User: How does a small helical binder fit a surface where hydrophobic patches lie among charged side chains? My target is the FlgN protein from Hydrogenoanaerobacterium.

Target sequence: MNEIKVTMDLLHQKKELFLSYEQTTNQMLDCDIEEMEIFFNRREELIEKIDAINAKIAQAAEQDTSSVLLQAIKNKCARNDLPEHLLCVFDLSQTVFSVINRISNIEPQIMARLMQSKTELENLIKSTNNTPKIAKYLNTVNPTYESGTFLNFKK

Starting 63-residue minibinder: DIEKLIVKNYRLRFRIFLRNLPDNPDSRKILKKIAEEFQEVVGSSDMDIELAEIFLEKVEEAE

Model: It has to cover those patches while leaving polar groups a partner or access to water. The binder's first helix crosses target F18, F40, I47, I100 and M111, with target R43, E44, D51 and E107 alongside. All structures and outcomes here are computed, with no experiment behind them.

User: Is predicted binding better after the binder mutations K8->Y/P22->I, or not?

Model: Not. It's far worse. Binder K8 in helix 1 forms a salt bridge with target E44, and P22 in the following loop rests on target F97. The variant cannot be placed reliably, so its contacts are unknown and neither mutation can be singled out. The start remains the incumbent, the design each variant is built on.

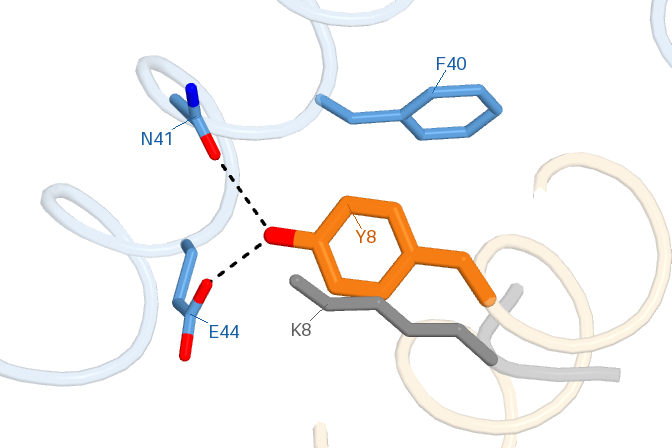
K8->Y near target F40, N41 and E44, with the old side chain gray, the new one orange and target residues blue. These views use one predicted model apiece and draw its polar contacts as dashes; the text follows the consensus of the predictions, so the two can differ.

User: Is L5->D likely to strengthen modelled binding?

Model: No, it probably weakens it. In helix 1, leucine lies against target E37 and F40, while aspartate meets F40 and L114. A carboxylate presumably suits neither those hydrophobic groups nor the nearby glutamate. Leucine stays.

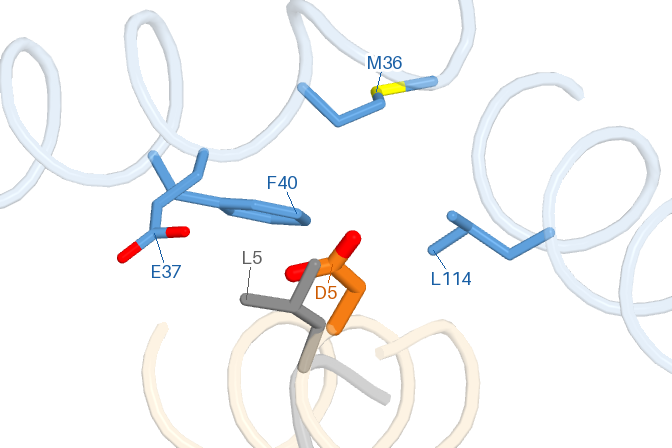
L5->D among target M36, E37, F40 and L114.

User: Is the L12->Q variant predicted to bind more tightly, and so worth synthesizing?

Model: Yes, likely worth it. This helix 1 leucine rests against target E44 and I47. Glutamine keeps the I47 contact and hydrogen-bonds to target R43, E44 and the backbone of F40. Satisfying those groups seems to outweigh losses elsewhere, including binder K8's salt bridge to target E44, which now pairs with binder R15. This becomes the incumbent.

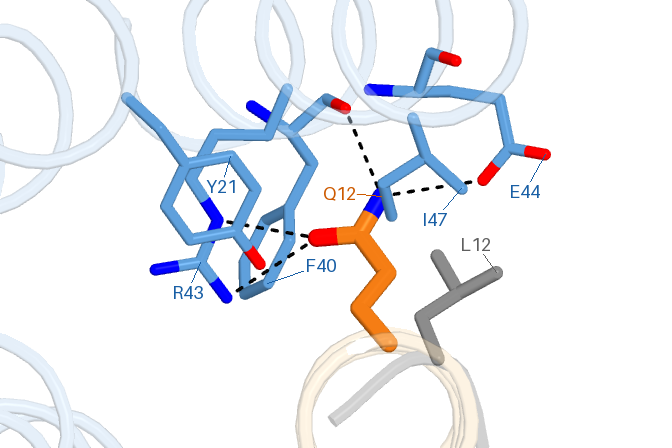
L12->Q with target Y21, F40, R43, E44 and I47.

User: Does R15->K/K29->A make this a weaker binder in the predictions?

Model: No, predicted binding is unchanged. Binder R15 in helix 1 pairs with target E44 and D51, whereas lysine reaches only E44, suggesting the second bridge is dispensable. Position 29 in helix 2 has no lasting contact either way. The incumbent stays.

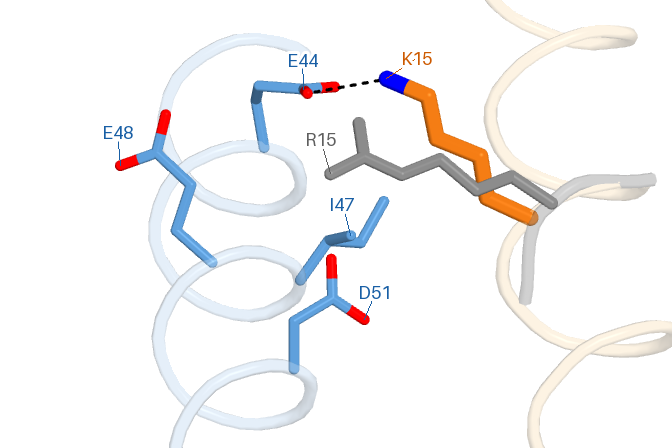
R15->K beside target E44, I47, E48 and D51.

User: Is modelled binding better after I6->E/Q12->A, or not?

Model: Not. It's far worse, and both helix 1 mutations are dropped. Binder I6 lies on target M111, L114 and M115; glutamate loses M115 and pairs with target K118. Alanine at 12 gives up glutamine's hydrogen bonds and only grazes the target. Both the charge on a hydrophobic patch and the missing bonds could contribute.

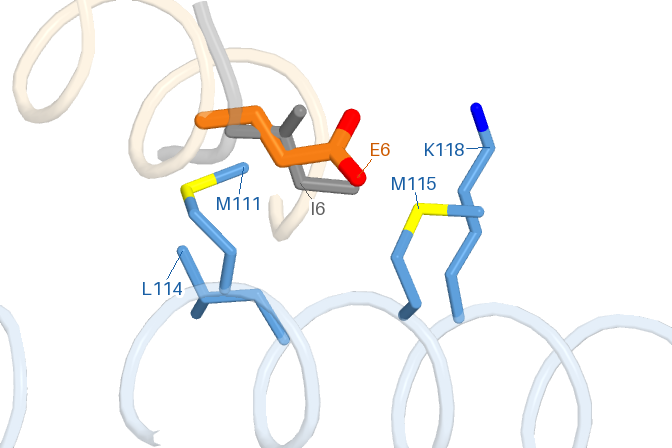
I6->E with target M111, L114, M115 and K118.

User: Is L21->V/S45->L expected to strengthen binding?

Model: No, probably neutral. Both sit in binder loops. The shorter valine still reaches target I100, as leucine does. Serine at 45 only brushes target K118, and its replacement finds no steady partner. Neither is kept.

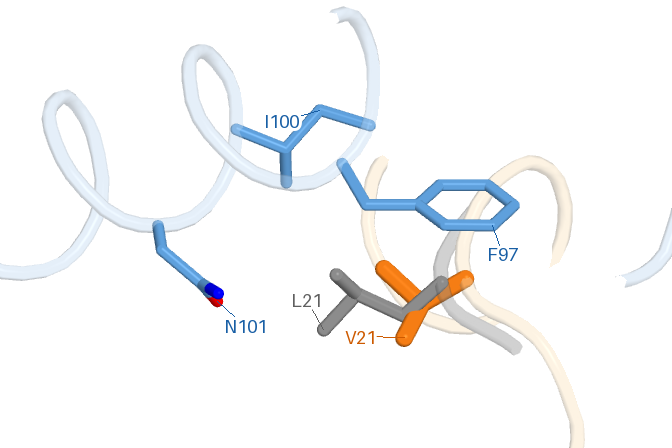
L21->V near target F97, I100 and N101.

User: Is N9->S worth synthesizing, judging by predicted affinity?

Model: Probably not; predicted binding looks unchanged. This helix 1 asparagine touches target F40 and M111 and hydrogen-bonds to E107. Serine keeps only F40, so the other contacts seem to add little. The incumbent retains asparagine.

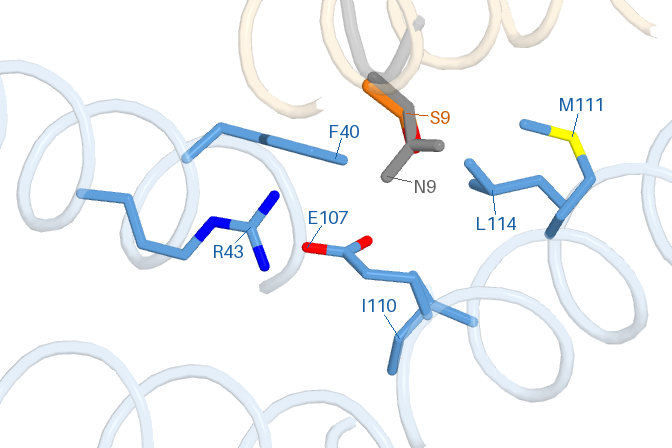
N9->S amid target F40, R43, E107 and M111.

User: Is E37->I expected to make this a weaker binder?

Model: Yes, weaker in the prediction, so it is dropped. The binder's own E37, in helix 2, makes no lasting target contact, and neither does isoleucine. Binder D23 even gains contacts with target K74 and K76, so the contacts don't explain this result.

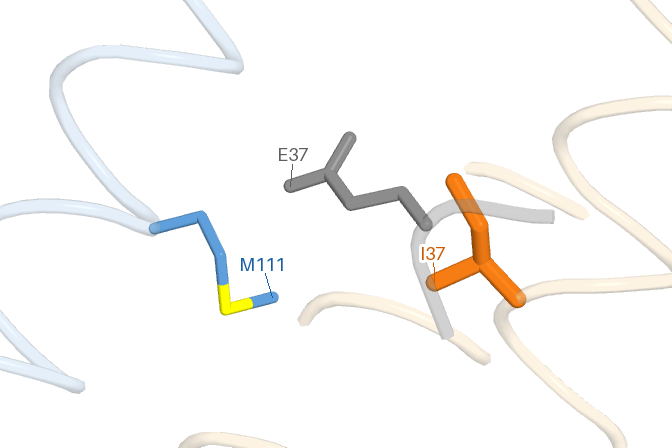
Binder E37->I with target M111.

User: Is predicted binding better after Q12->R, or not?

Model: Not. It's worse. Arginine lies against target E44 and I47 and forms a salt bridge with E44, but loses glutamine's hydrogen bonds to target R43 and the F40 backbone. A neutral amide that both donates and accepts probably fits better than a positive charge beside target R43. Glutamine stays.

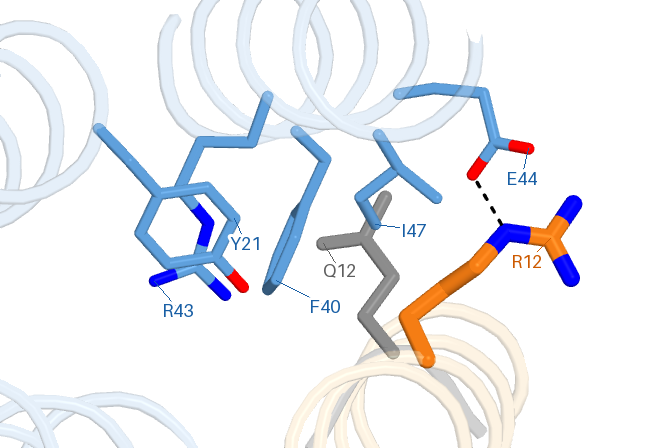
Q12->R among target F40, R43, E44 and I47.

User: Is P22->I alone likely to strengthen computed binding?

Model: No, it probably weakens it. The loop proline's contact with target F97 disappears, isoleucine finds no steady substitute, and the binder shifts on the target. Proline's ring may hold the loop in a suitable shape, and it is retained.

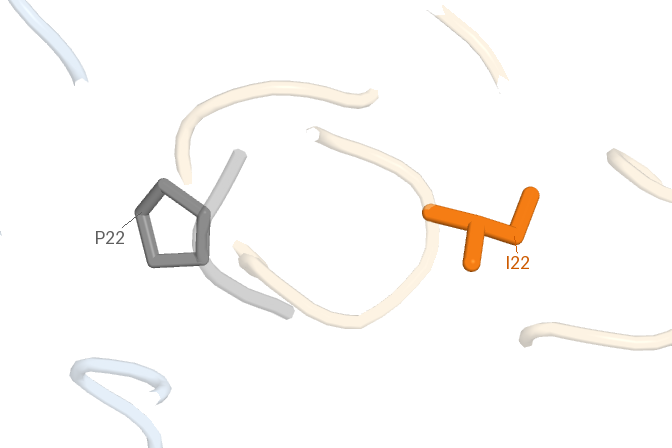
P22->I with the old binder laid onto the new pose and no target residue close enough to draw.

User: Is Y10->E worth making if I am selecting for higher predicted affinity?

Model: No, it is predicted to bind worse. Either side chain reaches target M111 from helix 1, but a carboxylate is plausibly a poorer cover for methionine than an aromatic ring. Tyrosine stays.

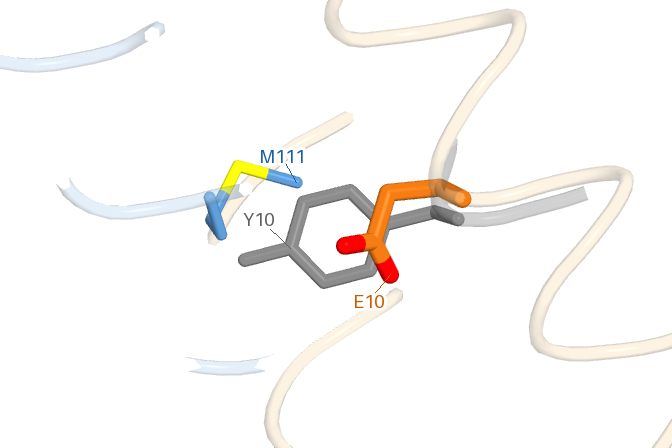
Y10->E next to target M111.

User: Does Y10->L/I16->V weaken predicted binding?

Model: No, it is about the same. Leucine preserves the contact with target M111, consistent with a need for nonpolar surface there. Further along helix 1, valine keeps isoleucine's contacts with target F18 and I47 and also meets Y21. The incumbent is unchanged.

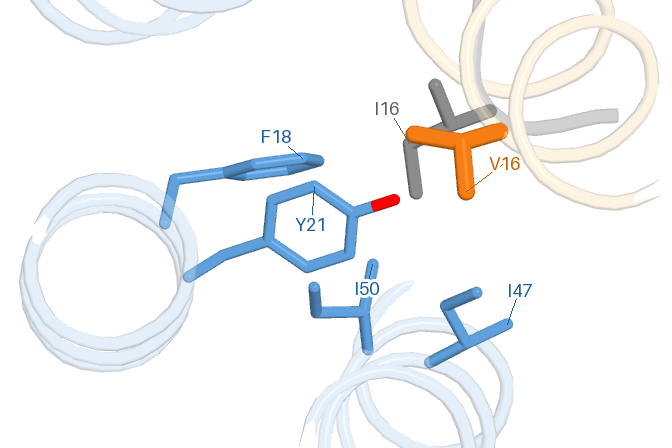
I16->V with target F18, Y21, I47 and I50.

User: Is computed binding better after R13->W/I16->V, or not?

Model: Not. It's worse, and is set aside. Binder R13 in helix 1 leans on target E107; tryptophan adds a hydrogen bond to it and touches target P108. Valine again meets target F18, Y21 and I47. Its tolerance in the previous variant casts suspicion on the bulky tryptophan, but the contacts don't explain the decline.

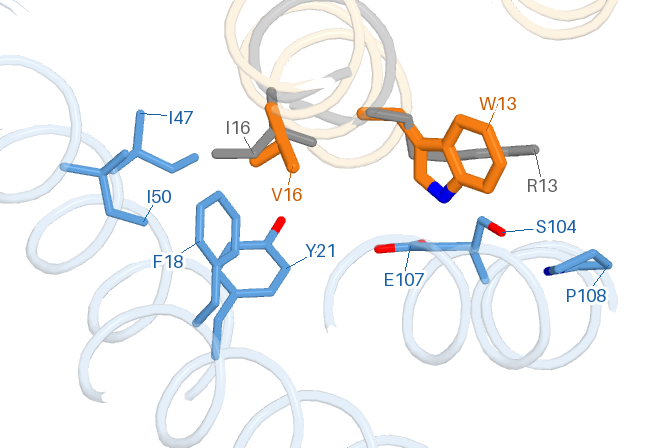
R13->W/I16->V near target F18, Y21, I47, E107 and P108.

User: Is D1->S/N9->S/R13->Q/A62->L expected to strengthen binding?

Model: Yes, likely, and all four enter the incumbent. At the binder's N-terminus, serine grazes target N142 and T144, where aspartate has no steady partner. Binder S9 keeps only target F40, and Q13 replaces arginine against target E107. Position 62 in helix 3 has no lasting contact either way. The contacts offer no clear explanation, and N9->S, the only one tested alone, looks neutral.

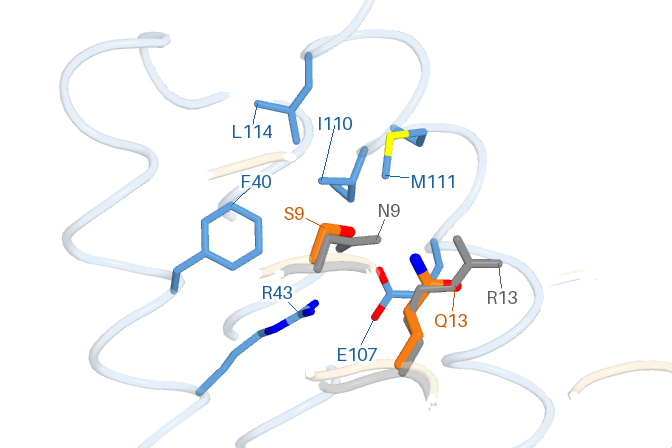
N9->S/R13->Q with target F40, R43, E107 and M111.

User: Is I2->F/Y10->L/N20->W/V41->F worth synthesizing, going by its modelled affinity?

Model: No, it is predicted to bind far worse. Binder N20, at the end of helix 1, hydrogen-bonds to target K14 and N54 and touches F18; tryptophan merely rests on N54. In helix 2, binder V41 contacts target M115 and F153, while phenylalanine only skims M115. Early in helix 1, binder F2 adds target I33 and L121 to its S117 and K118 contacts, and binder L10 keeps target M111. The lost hydrogen bonds are a plausible cause, though not isolated. None is kept.

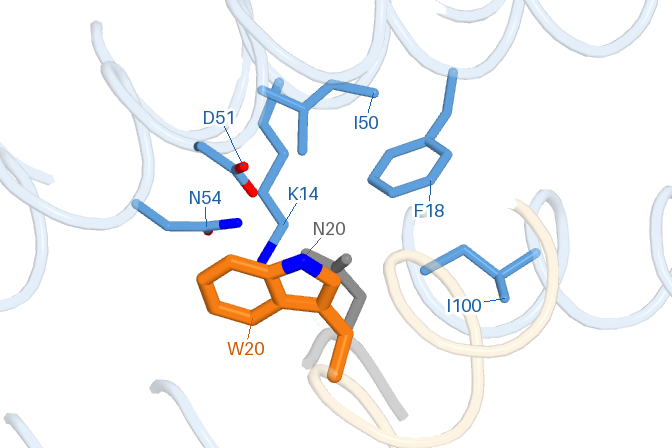
N20->W among target K14, F18, D51 and N54.

User: Does S9->G/Y10->F make this a weaker binder in the model?

Model: Yes, it is predicted to be weaker. Serine's contact with target F40 fades to a light touch with glycine, while phenylalanine keeps tyrosine's contact with target M111. Glycine may also loosen the helix, though the missing tyrosine hydroxyl could matter too. The incumbent stands.

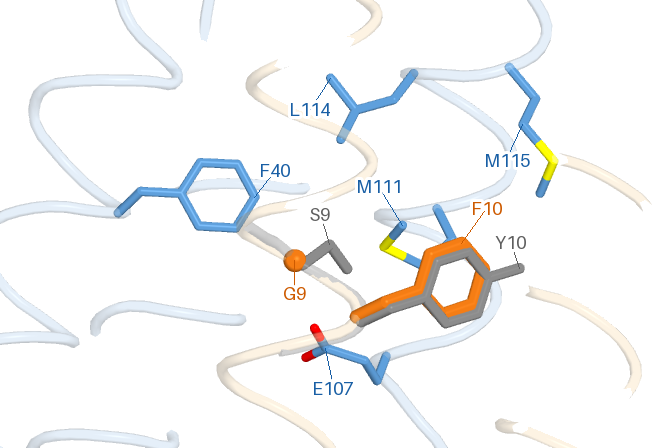
S9->G/Y10->F beside target F40, E107 and M111.

User: Is predicted binding better after Y10->L/R15->K/I16->V/V42->A, or not?

Model: Not. It's worse, so none is carried forward. Binder L10 and V16 keep their predecessors' hydrophobic partners, K15 retains the salt bridge to target E44 but loses D51, and loop position 42 has no steady contact before or after. The first three appear in neutral variants, so small costs may add up, or V42->A may disturb the binder's fold.

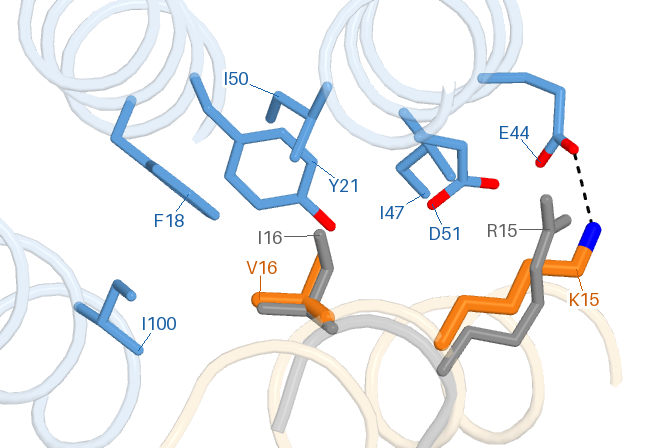
R15->K/I16->V with target F18, Y21, E44, I47 and D51.

User: Is F17->Y/M47->A likely to strengthen predicted binding?

Model: Yes, likely, making this the incumbent. In helix 1, tyrosine keeps phenylalanine's contacts with target I100 and S104 but loses I103. Binder position 47, in helix 3, has no steady target contact in either form. Elsewhere, binder K8 gains a salt bridge to target E37, while binder R15 loses its bridge to target D51. A hydroxyl may suit this partly polar patch, but neither mutation can be credited alone.

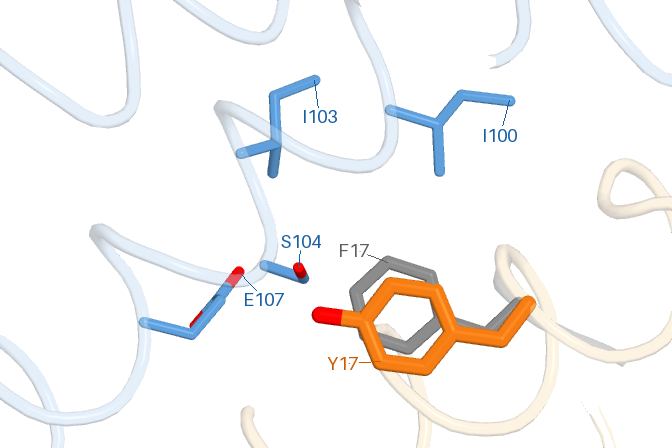
F17->Y near target I100, I103, S104 and E107.

User: Which design is best overall, and what does this target want?

Model: The best carries D1->S/N9->S/L12->Q/R13->Q/F17->Y/M47->A/A62->L. It is predicted to bind far better than the start, with a confidently modelled interface.

Final sequence: SIEKLIVKSYRQQFRIYLRNLPDNPDSRKILKKIAEEFQEVVGSSDADIELAEIFLEKVEELE

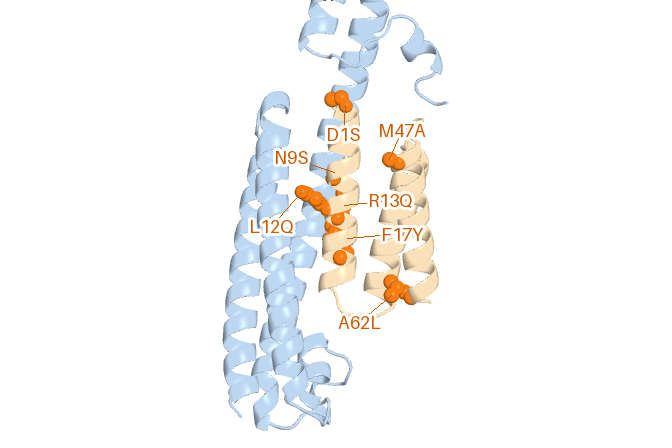
The final complex, with the target pale blue, the binder pale orange and side chains that differ from the start as orange spheres.

The predictions favor a largely hydrophobic face on helix 1: binder L5 on target F40 and L114, I6 and Y10 on target M111, a branched side chain at 16 on target F18, Y21 and I47, and an aromatic ring at 17 on target I100. In the loop, they favor proline at 22 against target F97.

They also favor well-placed neutral amides. The clearest is binder Q12, which bonds to target R43, E44 and the F40 backbone and outperforms leucine and arginine. Binder N20, bonding to target K14 and N54, has less direct support. Binder K8, R15 and R19 supply positive charges for target E37, E44 and D51, respectively.

They disfavor acidic side chains at binder positions 5 and 10, and isoleucine at 22 or 37. Glutamate at 6, glycine at 9, alanine at 12 and tryptophan at 13 or 20 also look risky, though each is seen only alongside other mutations.